The target is uridine kinase from Actinocatenispora.

Target sequence: MIVGLAGGPGAGKTTLAVALAGALGLPVLSLDGYLRARPRRVVVDGRRIPDRNDPDNVDVPAVLRDLAATGGAVVEGHLVLALPALRERCDLRLWLDVPADVRLARKMLRQGAEPDPPALADFARRYLGHGRERFERYVAPSSAHADAVVDGMLPLTAQLAAARAALTAGPDPLPR

Starting nanobody, numbered sequentially along its chain: EVQLVESGGGLVQAGGSLRLSCVASGIIFIRFNMAWYRQPPGNERDWVATIEGGSTDYADSVKGRFTVSRDNAKNTLYLQMNSLEPEDTATYYCWDRNLRIWGQGTLVTVSS

Co-folded model of the target and the binder:
Amino acid sequence: MIVGLAGGPGAGKTTLAVALAGALGLPVLSLDGYLRARPRRVVVDGRRIPDRNDPDNVDVPAVLRDLAATGGAVVEGHLVLALPALRERCDLRLWLDVPADVRLARKMLRQGAEPDPPALADFARRYLGHGRERFERYVAPSSAHADAVVDGMLPLTAQLAAARAALTAGPDPLPR
Amino acid sequence: EVQLVESGGGLVQAGGSLRLSCVASGIIFIRFNMAWYRQPPGNERDWVATIEGGSTDYADSVKGRFTVSRDNAKNTLYLQMNSLEPEDTATYYCWDRNLRIWGQGTLVTVSS
């Protein structure tokens, strides 16, 4: 069983993926670990960096090899549904829906806890000069490929219940 | 909730060795994306080593002395520390980049 879970950066995809994988007895595959060896680069704020928001920079062959080796996973990442070869392998495609302002605030809180947090100005410049545009170009339109939308403003328990209800292969009534 | 728990710290004499463990409970990621950091007394947290997929990288101060490895069946990250020096005295933390969480830390004291 392969479950795809997409949504904007900061939506809480990893948290939901971990909970869902635990309930299903599956591992988690995070696309963040699958940058191809020679990624296309982009200039952001005067620096050439790997474009981690470009679907062509995902090492899809490695993802597919690892999925075949494990026999299934919850696959999470903002580009999961933007990659035809990957989304077609999913038995269920989920979109975790969170407003952009909430996702941005959640990312800011996470950045403060990271080992080498960026300066606030650098965080803002990368978002305004790159991240927002890439989301609108590649990530947001890919939500049209989702089989179900999960409201990421709900508590995790309600998000998990919605995801599990979508797995029952049809529009069964949700538990009250 | 997934937690990271470090262990294996203690008091050791200069030139000695220790192996640290970081155990992730509750979930398996197909690819590990984890790092070791250390915080010397009264100082900021410094990067020590990273494992990302199959690739490893080390801070210059520990290259050739420290080795990071993993046991997927036990969901455990290791840091083998050899030829320890008093400057290696610190609380050692593991960081999981997938989960974006820190472990609680384990104290290593290297006496001269």

All structures and binding outcomes here are computed predictions, and none comes from an experiment.

## Candidate 1: I30K/R31W

In the binder's CDR1, I30 rests against target P27, L29, D66 and T70 and shares a backbone hydrogen bond with target V28. Its neighbor R31 hydrogen-bonds to target G33 and Y34 and forms a salt bridge with D66. What happens with lysine and tryptophan here?

Prediction: The candidate underperforms the starting design by a wide margin in silico, so that design remains the parent, the base for further changes. The binder shifts, K30 reaches target Y34 and D66, and W31 finds no stable partner. Losing the packing and backbone bond at position 30 may unseat the loop.

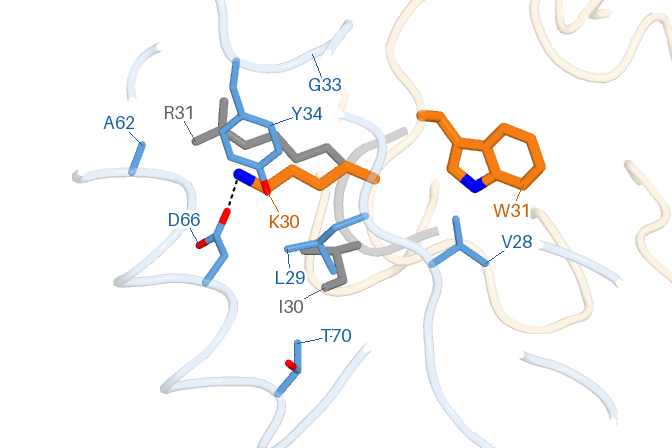
I30K/R31W near target V28, Y34 and D66, with old side chains gray, new ones orange and target residues blue. Here and below, any dashes link polar atoms that lie close in one sampled model; some don't hold up in repeat predictions, and the text doesn't count them.

## Candidate 2: I30F/R31L

Binder I30 covers the target patch around P27 and L29, while R31 makes polar contacts beside it. How do phenylalanine and leucine compare?

Prediction: By the model, this candidate is less likely to bind than the parent. F30 still meets target L29 and T70 but loses P27, D66 and the backbone bond to V28, and L31 makes no lasting contact. The ring may fit poorly, though either change could be responsible.

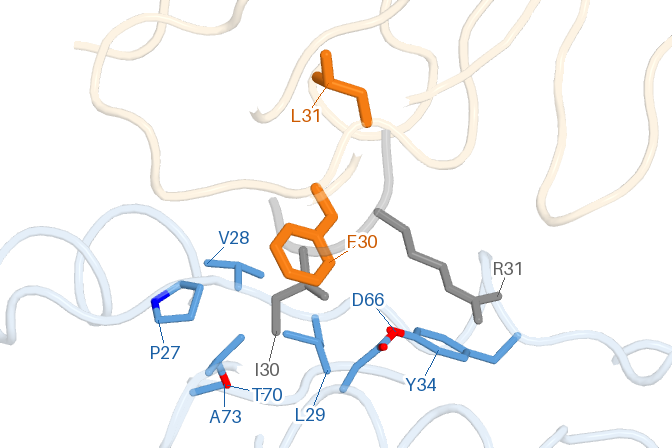
I30F/R31L with target P27, V28, L29 and T70.

## Candidate 3: W95L

W95, in the binder's CDR3, lies against target E114 and P115. What does leucine do in its place?

Prediction: It underperforms the parent in silico. L95 holds neither contact, although binder L99 picks up target V18. Leucine probably lacks the reach and flat face that let an aromatic ring rest on proline.

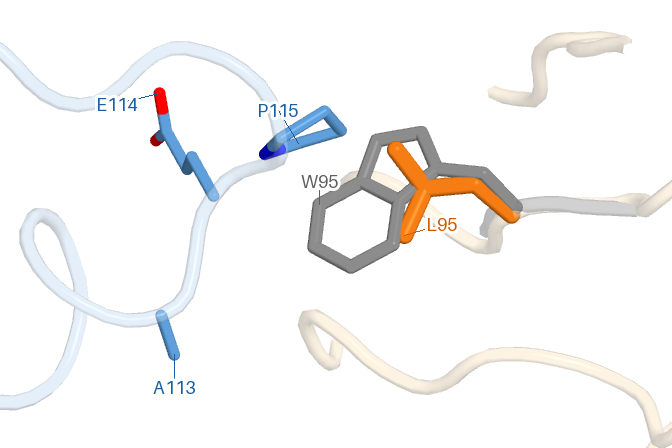
W95L with target A113, E114 and P115.

## Candidate 4: I27S/R31L

Binder I27 sits among target V18, A21 and V28, and binder R31 engages target G33, Y34 and D66. How does the loop respond to serine and leucine?

Prediction: The model makes binding far less likely than for the parent. Neither new residue settles on the target, the binder moves, and its I30 comes away from target P27, D66 and T70. Removing a hydrophobic support at position 27 plausibly loosens the loop, but that change is not tested alone.

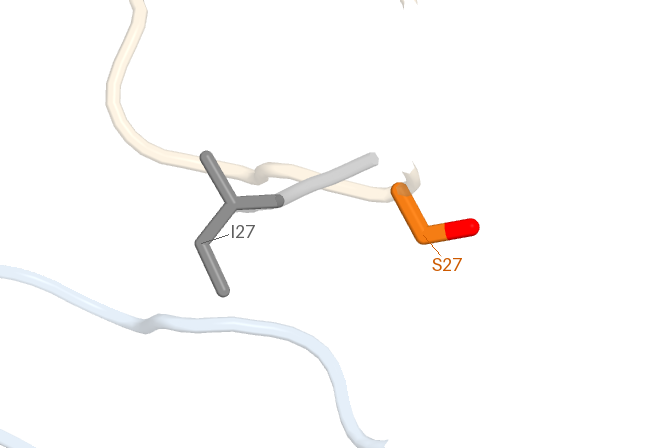
I27S, with the parent laid onto the candidate's pose.

## Candidate 5: R100S

R100, in the binder's CDR3, forms a salt bridge with target E114 but also presses against the positively charged target R110. What follows from shortening it to serine?

Prediction: The candidate is about level with the parent in silico and is not kept. S100 only grazes target R110, while binder R97 takes up a salt bridge with target E114. That substitute pairing, along with less repulsion, may offset the loss.

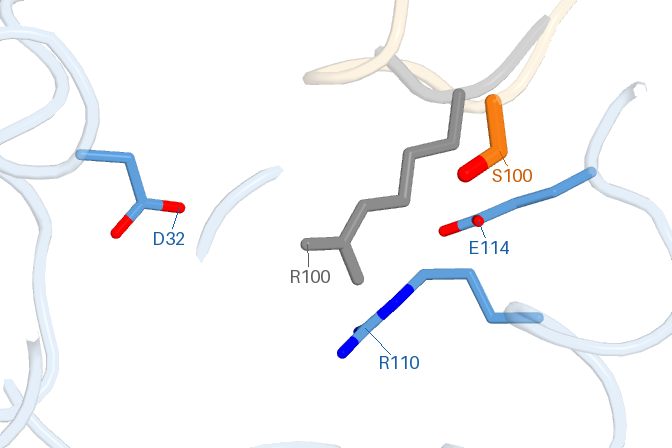
R100S with target D32, R110 and E114.

## Candidate 6: I30W

Binder I30 fits against target P27, L29, D66 and T70. How does a much larger hydrophobic side chain fare?

Prediction: Tryptophan underperforms the parent's isoleucine in silico. It keeps the backbone bond to target V28 and most of the packing, but loses target P27. This suggests that shape matters here as well as hydrophobicity.

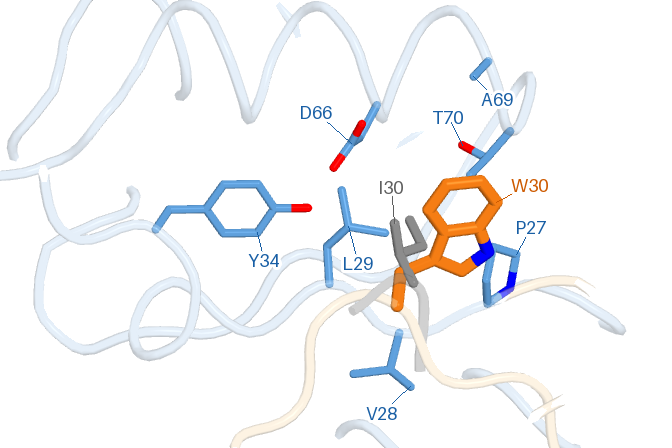
I30W with target P27, L29, D66 and T70.

## Candidate 7: R31S/W95Y

Binder R31 bonds with target G33, Y34 and D66, and binder W95 covers target E114 and P115. What is the effect of serine and tyrosine together?

Prediction: Binding is less likely than for the parent, by the model. Y95 stays on target P115 and hydrogen-bonds to E114, whereas S31 has no consistent contact. The cost could lie in the unreplaced arginine contacts, the smaller ring, or both.

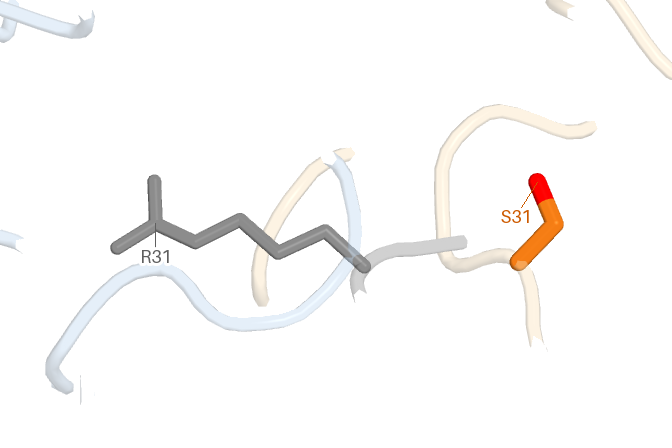
R31S, with the parent superimposed on the candidate's pose.

## Candidate 8: I28Q/I30R

Binder I28 and I30 both touch target P27 and bond to the backbone of target V28. What happens when both become polar?

Prediction: The pair underperforms the parent in silico. Q28 preserves the old contacts, but R30 loses the backbone bond and only skims the surface. Binder R31 also ends up near the like charge of target R65. The contacts point to position 30 as the likelier cause.

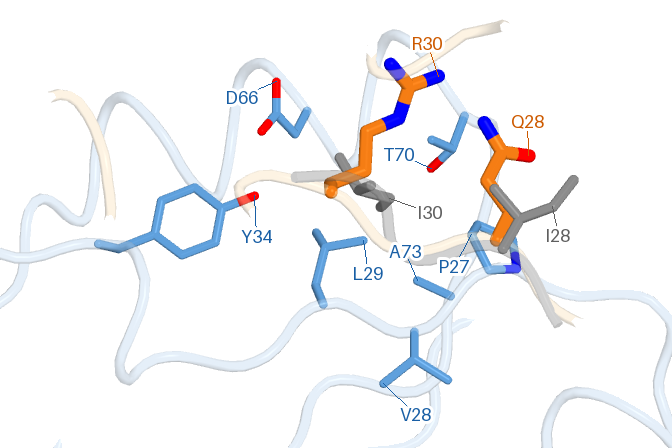
I28Q/I30R with target P27, V28, Y34 and D66.

## Candidate 9: F29V

F29, in the binder's CDR1, leans on target V18, V28 and S30. What comes of exchanging its ring for valine?

Prediction: This candidate outperforms the parent in silico and becomes the new parent. V29 hardly reaches target V28, but binder F32 now settles against target T14 and V28. Some contacts lapse, including binder W95 with target E114. The smaller residue may give the loop room to seat F32.

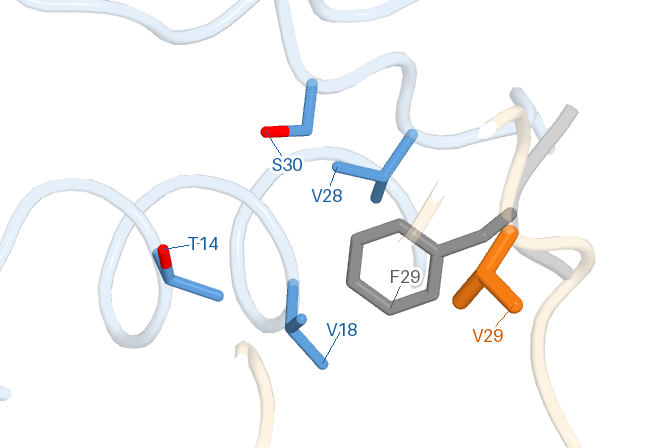
F29V with target T14, V18, V28 and S30.

## Candidate 10: G53A/R97F

G53, in the binder's CDR2, just brushes target G33, while R97 in CDR3 forms a salt bridge with target E114. How do alanine and phenylalanine perform?

Prediction: The candidate is more likely to bind, by the model, and both changes join F29V in the parent. A53 packs against target G33. F97 touches target E114 only lightly, but binder W95 and R100 now pack against that glutamate. The added methyl may fill a small gap, although the credit cannot be divided between the changes.

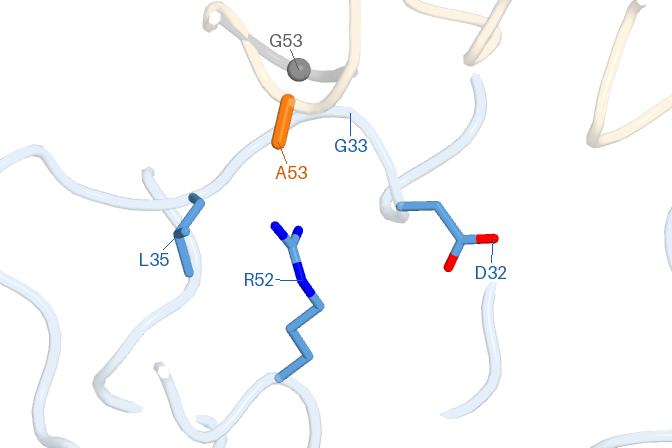
G53A with target D32, G33, L35 and R52.

## Candidate 11: I30K

Binder I30 now contacts target P27, L29 and T70, with backbone bonds to target V28 and S30. What does lysine do as the only change?

Prediction: It underperforms the parent in silico. K30 retains target L29 and the bond to V28 but gives up the rest, and binder R31's regained salt bridge with target D66 does not compensate. A flexible, charged chain seems a poor match for this largely nonpolar patch.

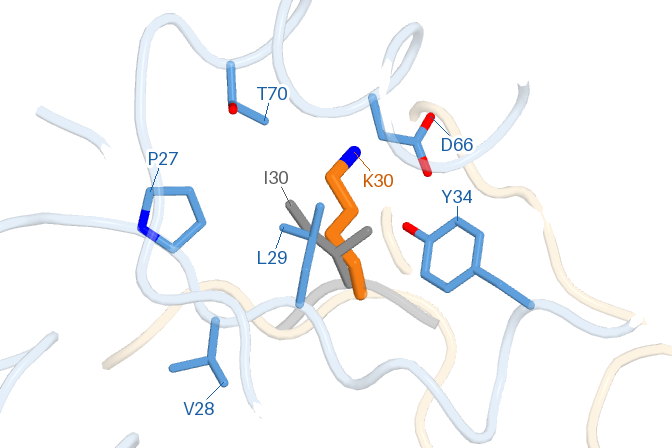
I30K with target P27, V28, L29 and T70.

## Candidate 12: R31G/R100S

Binder R31 lies against target G33 and Y34 and hydrogen-bonds to the G33 backbone. Binder R100 pairs with target E114, close to target R110. What happens when glycine and serine replace these arginines?

Prediction: The candidate outperforms the parent in silico, and both changes carry forward. G31 bonds backbone to backbone with target G33, and S100 has only glancing contact with target R110. Glycine may permit a backbone shape that leucine, serine and tryptophan do not favor. R100S alone is neutral in candidate 5, which points toward R31G, but that comparison uses a different parent.

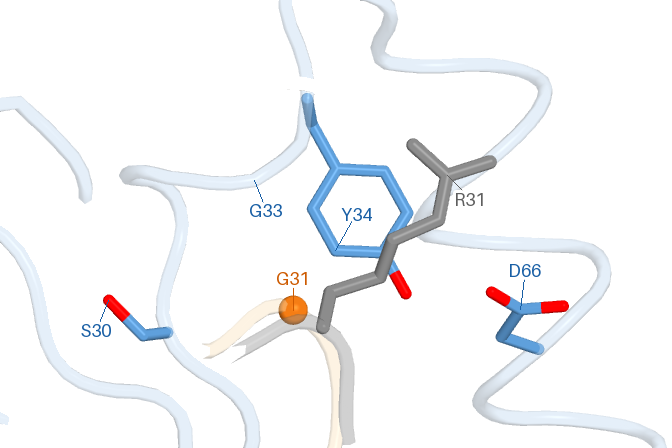
R31G with target S30, G33, Y34 and D66.

## Candidate 13: I28V/N33K

Binder I28 touches target P27 and bonds to the target V28 backbone, while binder N33 scarcely meets target D32 and G33. How do valine and lysine compare?

Prediction: Binding is about as likely as before, by the model, and the parent stays. The new valine keeps the isoleucine's contacts, and K33 finds no steady partner. Binder A53 loses target L35 and binder N98 loses its bond to target D32, with no evident net cost. Position 28 may be tolerant because it works partly through its backbone.

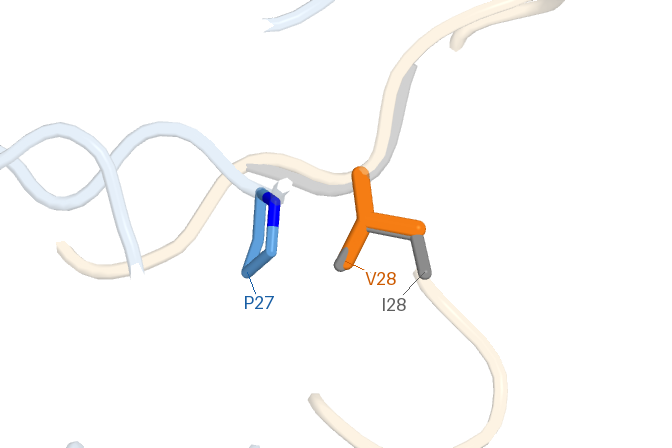
I28V with target P27.

## Candidate 14: E52D/N98Q

Binder E52 forms a salt bridge with target R52, and binder N98 hydrogen-bonds to target S30 and D32. What follows from shortening the first and lengthening the second?

Prediction: The candidate roughly matches the parent in silico and is not adopted. D52 keeps the salt bridge, and Q98 bonds to target S30 but no longer to D32. Preserving charge and polarity probably explains the similar result.

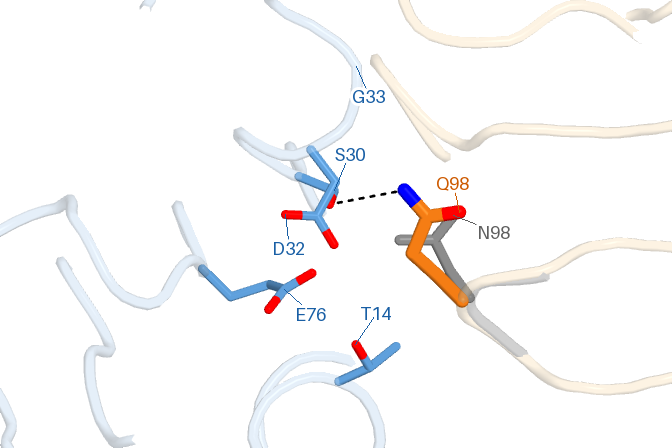
N98Q with target T14, S30, D32 and E76.

## Candidate 15: I27Y/V29L

Binder I27 rests on target V28, which binder V29 touches only faintly. What do larger side chains do at both positions?

Prediction: By the model, the candidate is far less likely to bind than the parent. Y27 merely grazes target V28, and L29 has no stable contact. Binder I30 also loses target P27 and its backbone bond to V28, so the added bulk may pry the loop from the target strand.

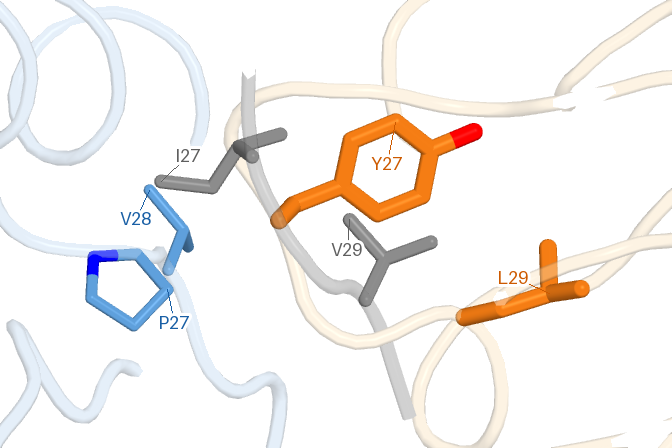
I27Y/V29L with target P27 and V28, the parent laid onto the candidate's pose.

## What the predictions favor

The best design is candidate 12, which carries F29V/R31G/G53A/R97F/R100S. It far outperforms the starting nanobody in silico, and its interface is predicted with confidence.

Final sequence: EVQLVESGGGLVQAGGSLRLSCVASGIIVIGFNMAWYRQPPGNERDWVATIEAGSTDYADSVKGRFTVSRDNAKNTLYLQMNSLEPEDTATYYCWDFNLSIWGQGTLVTVSS

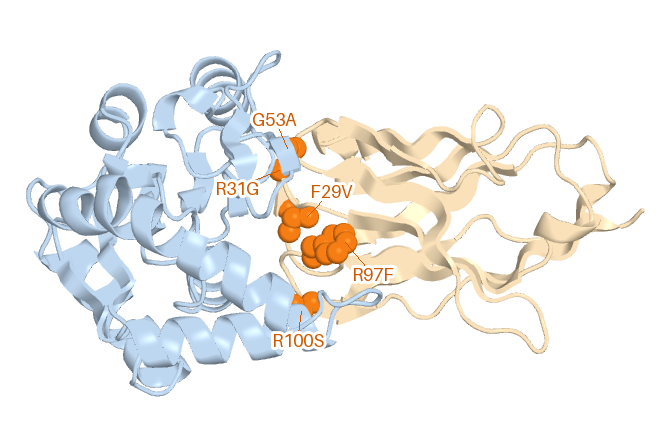
The final complex, with the target pale blue, the binder pale orange and side chains that differ from the start as orange spheres.

The predictions favor a CDR1 lying closely along the target strand from V28 to S30 and the loop beyond, held by backbone bonds from binder positions 28, 30 and 31. Isoleucine is preferred at 30, where every candidate with an aromatic or positively charged replacement loses packing with target P27 and underperforms. Around it, the favored binder has isoleucine at 27, isoleucine or valine at 28, a small valine at 29 and glycine at 31, with F32 against target T14, V28 and S30.

Elsewhere, the model favors an acidic residue at binder 52 facing target R52, alanine at 53 against target G33 and L35, and an amide at 98 bonding to target S30. The binder's aromatic Y37, W95, F97 and W102 gather around the target loop from E114 to D116, while the arginines at binder 31, 97 and 100 appear dispensable.

The predictions argue against leucine at binder 95, serine or tyrosine at 27, and extra bulk at 29 or 30, although the evidence at 27 comes only from paired changes.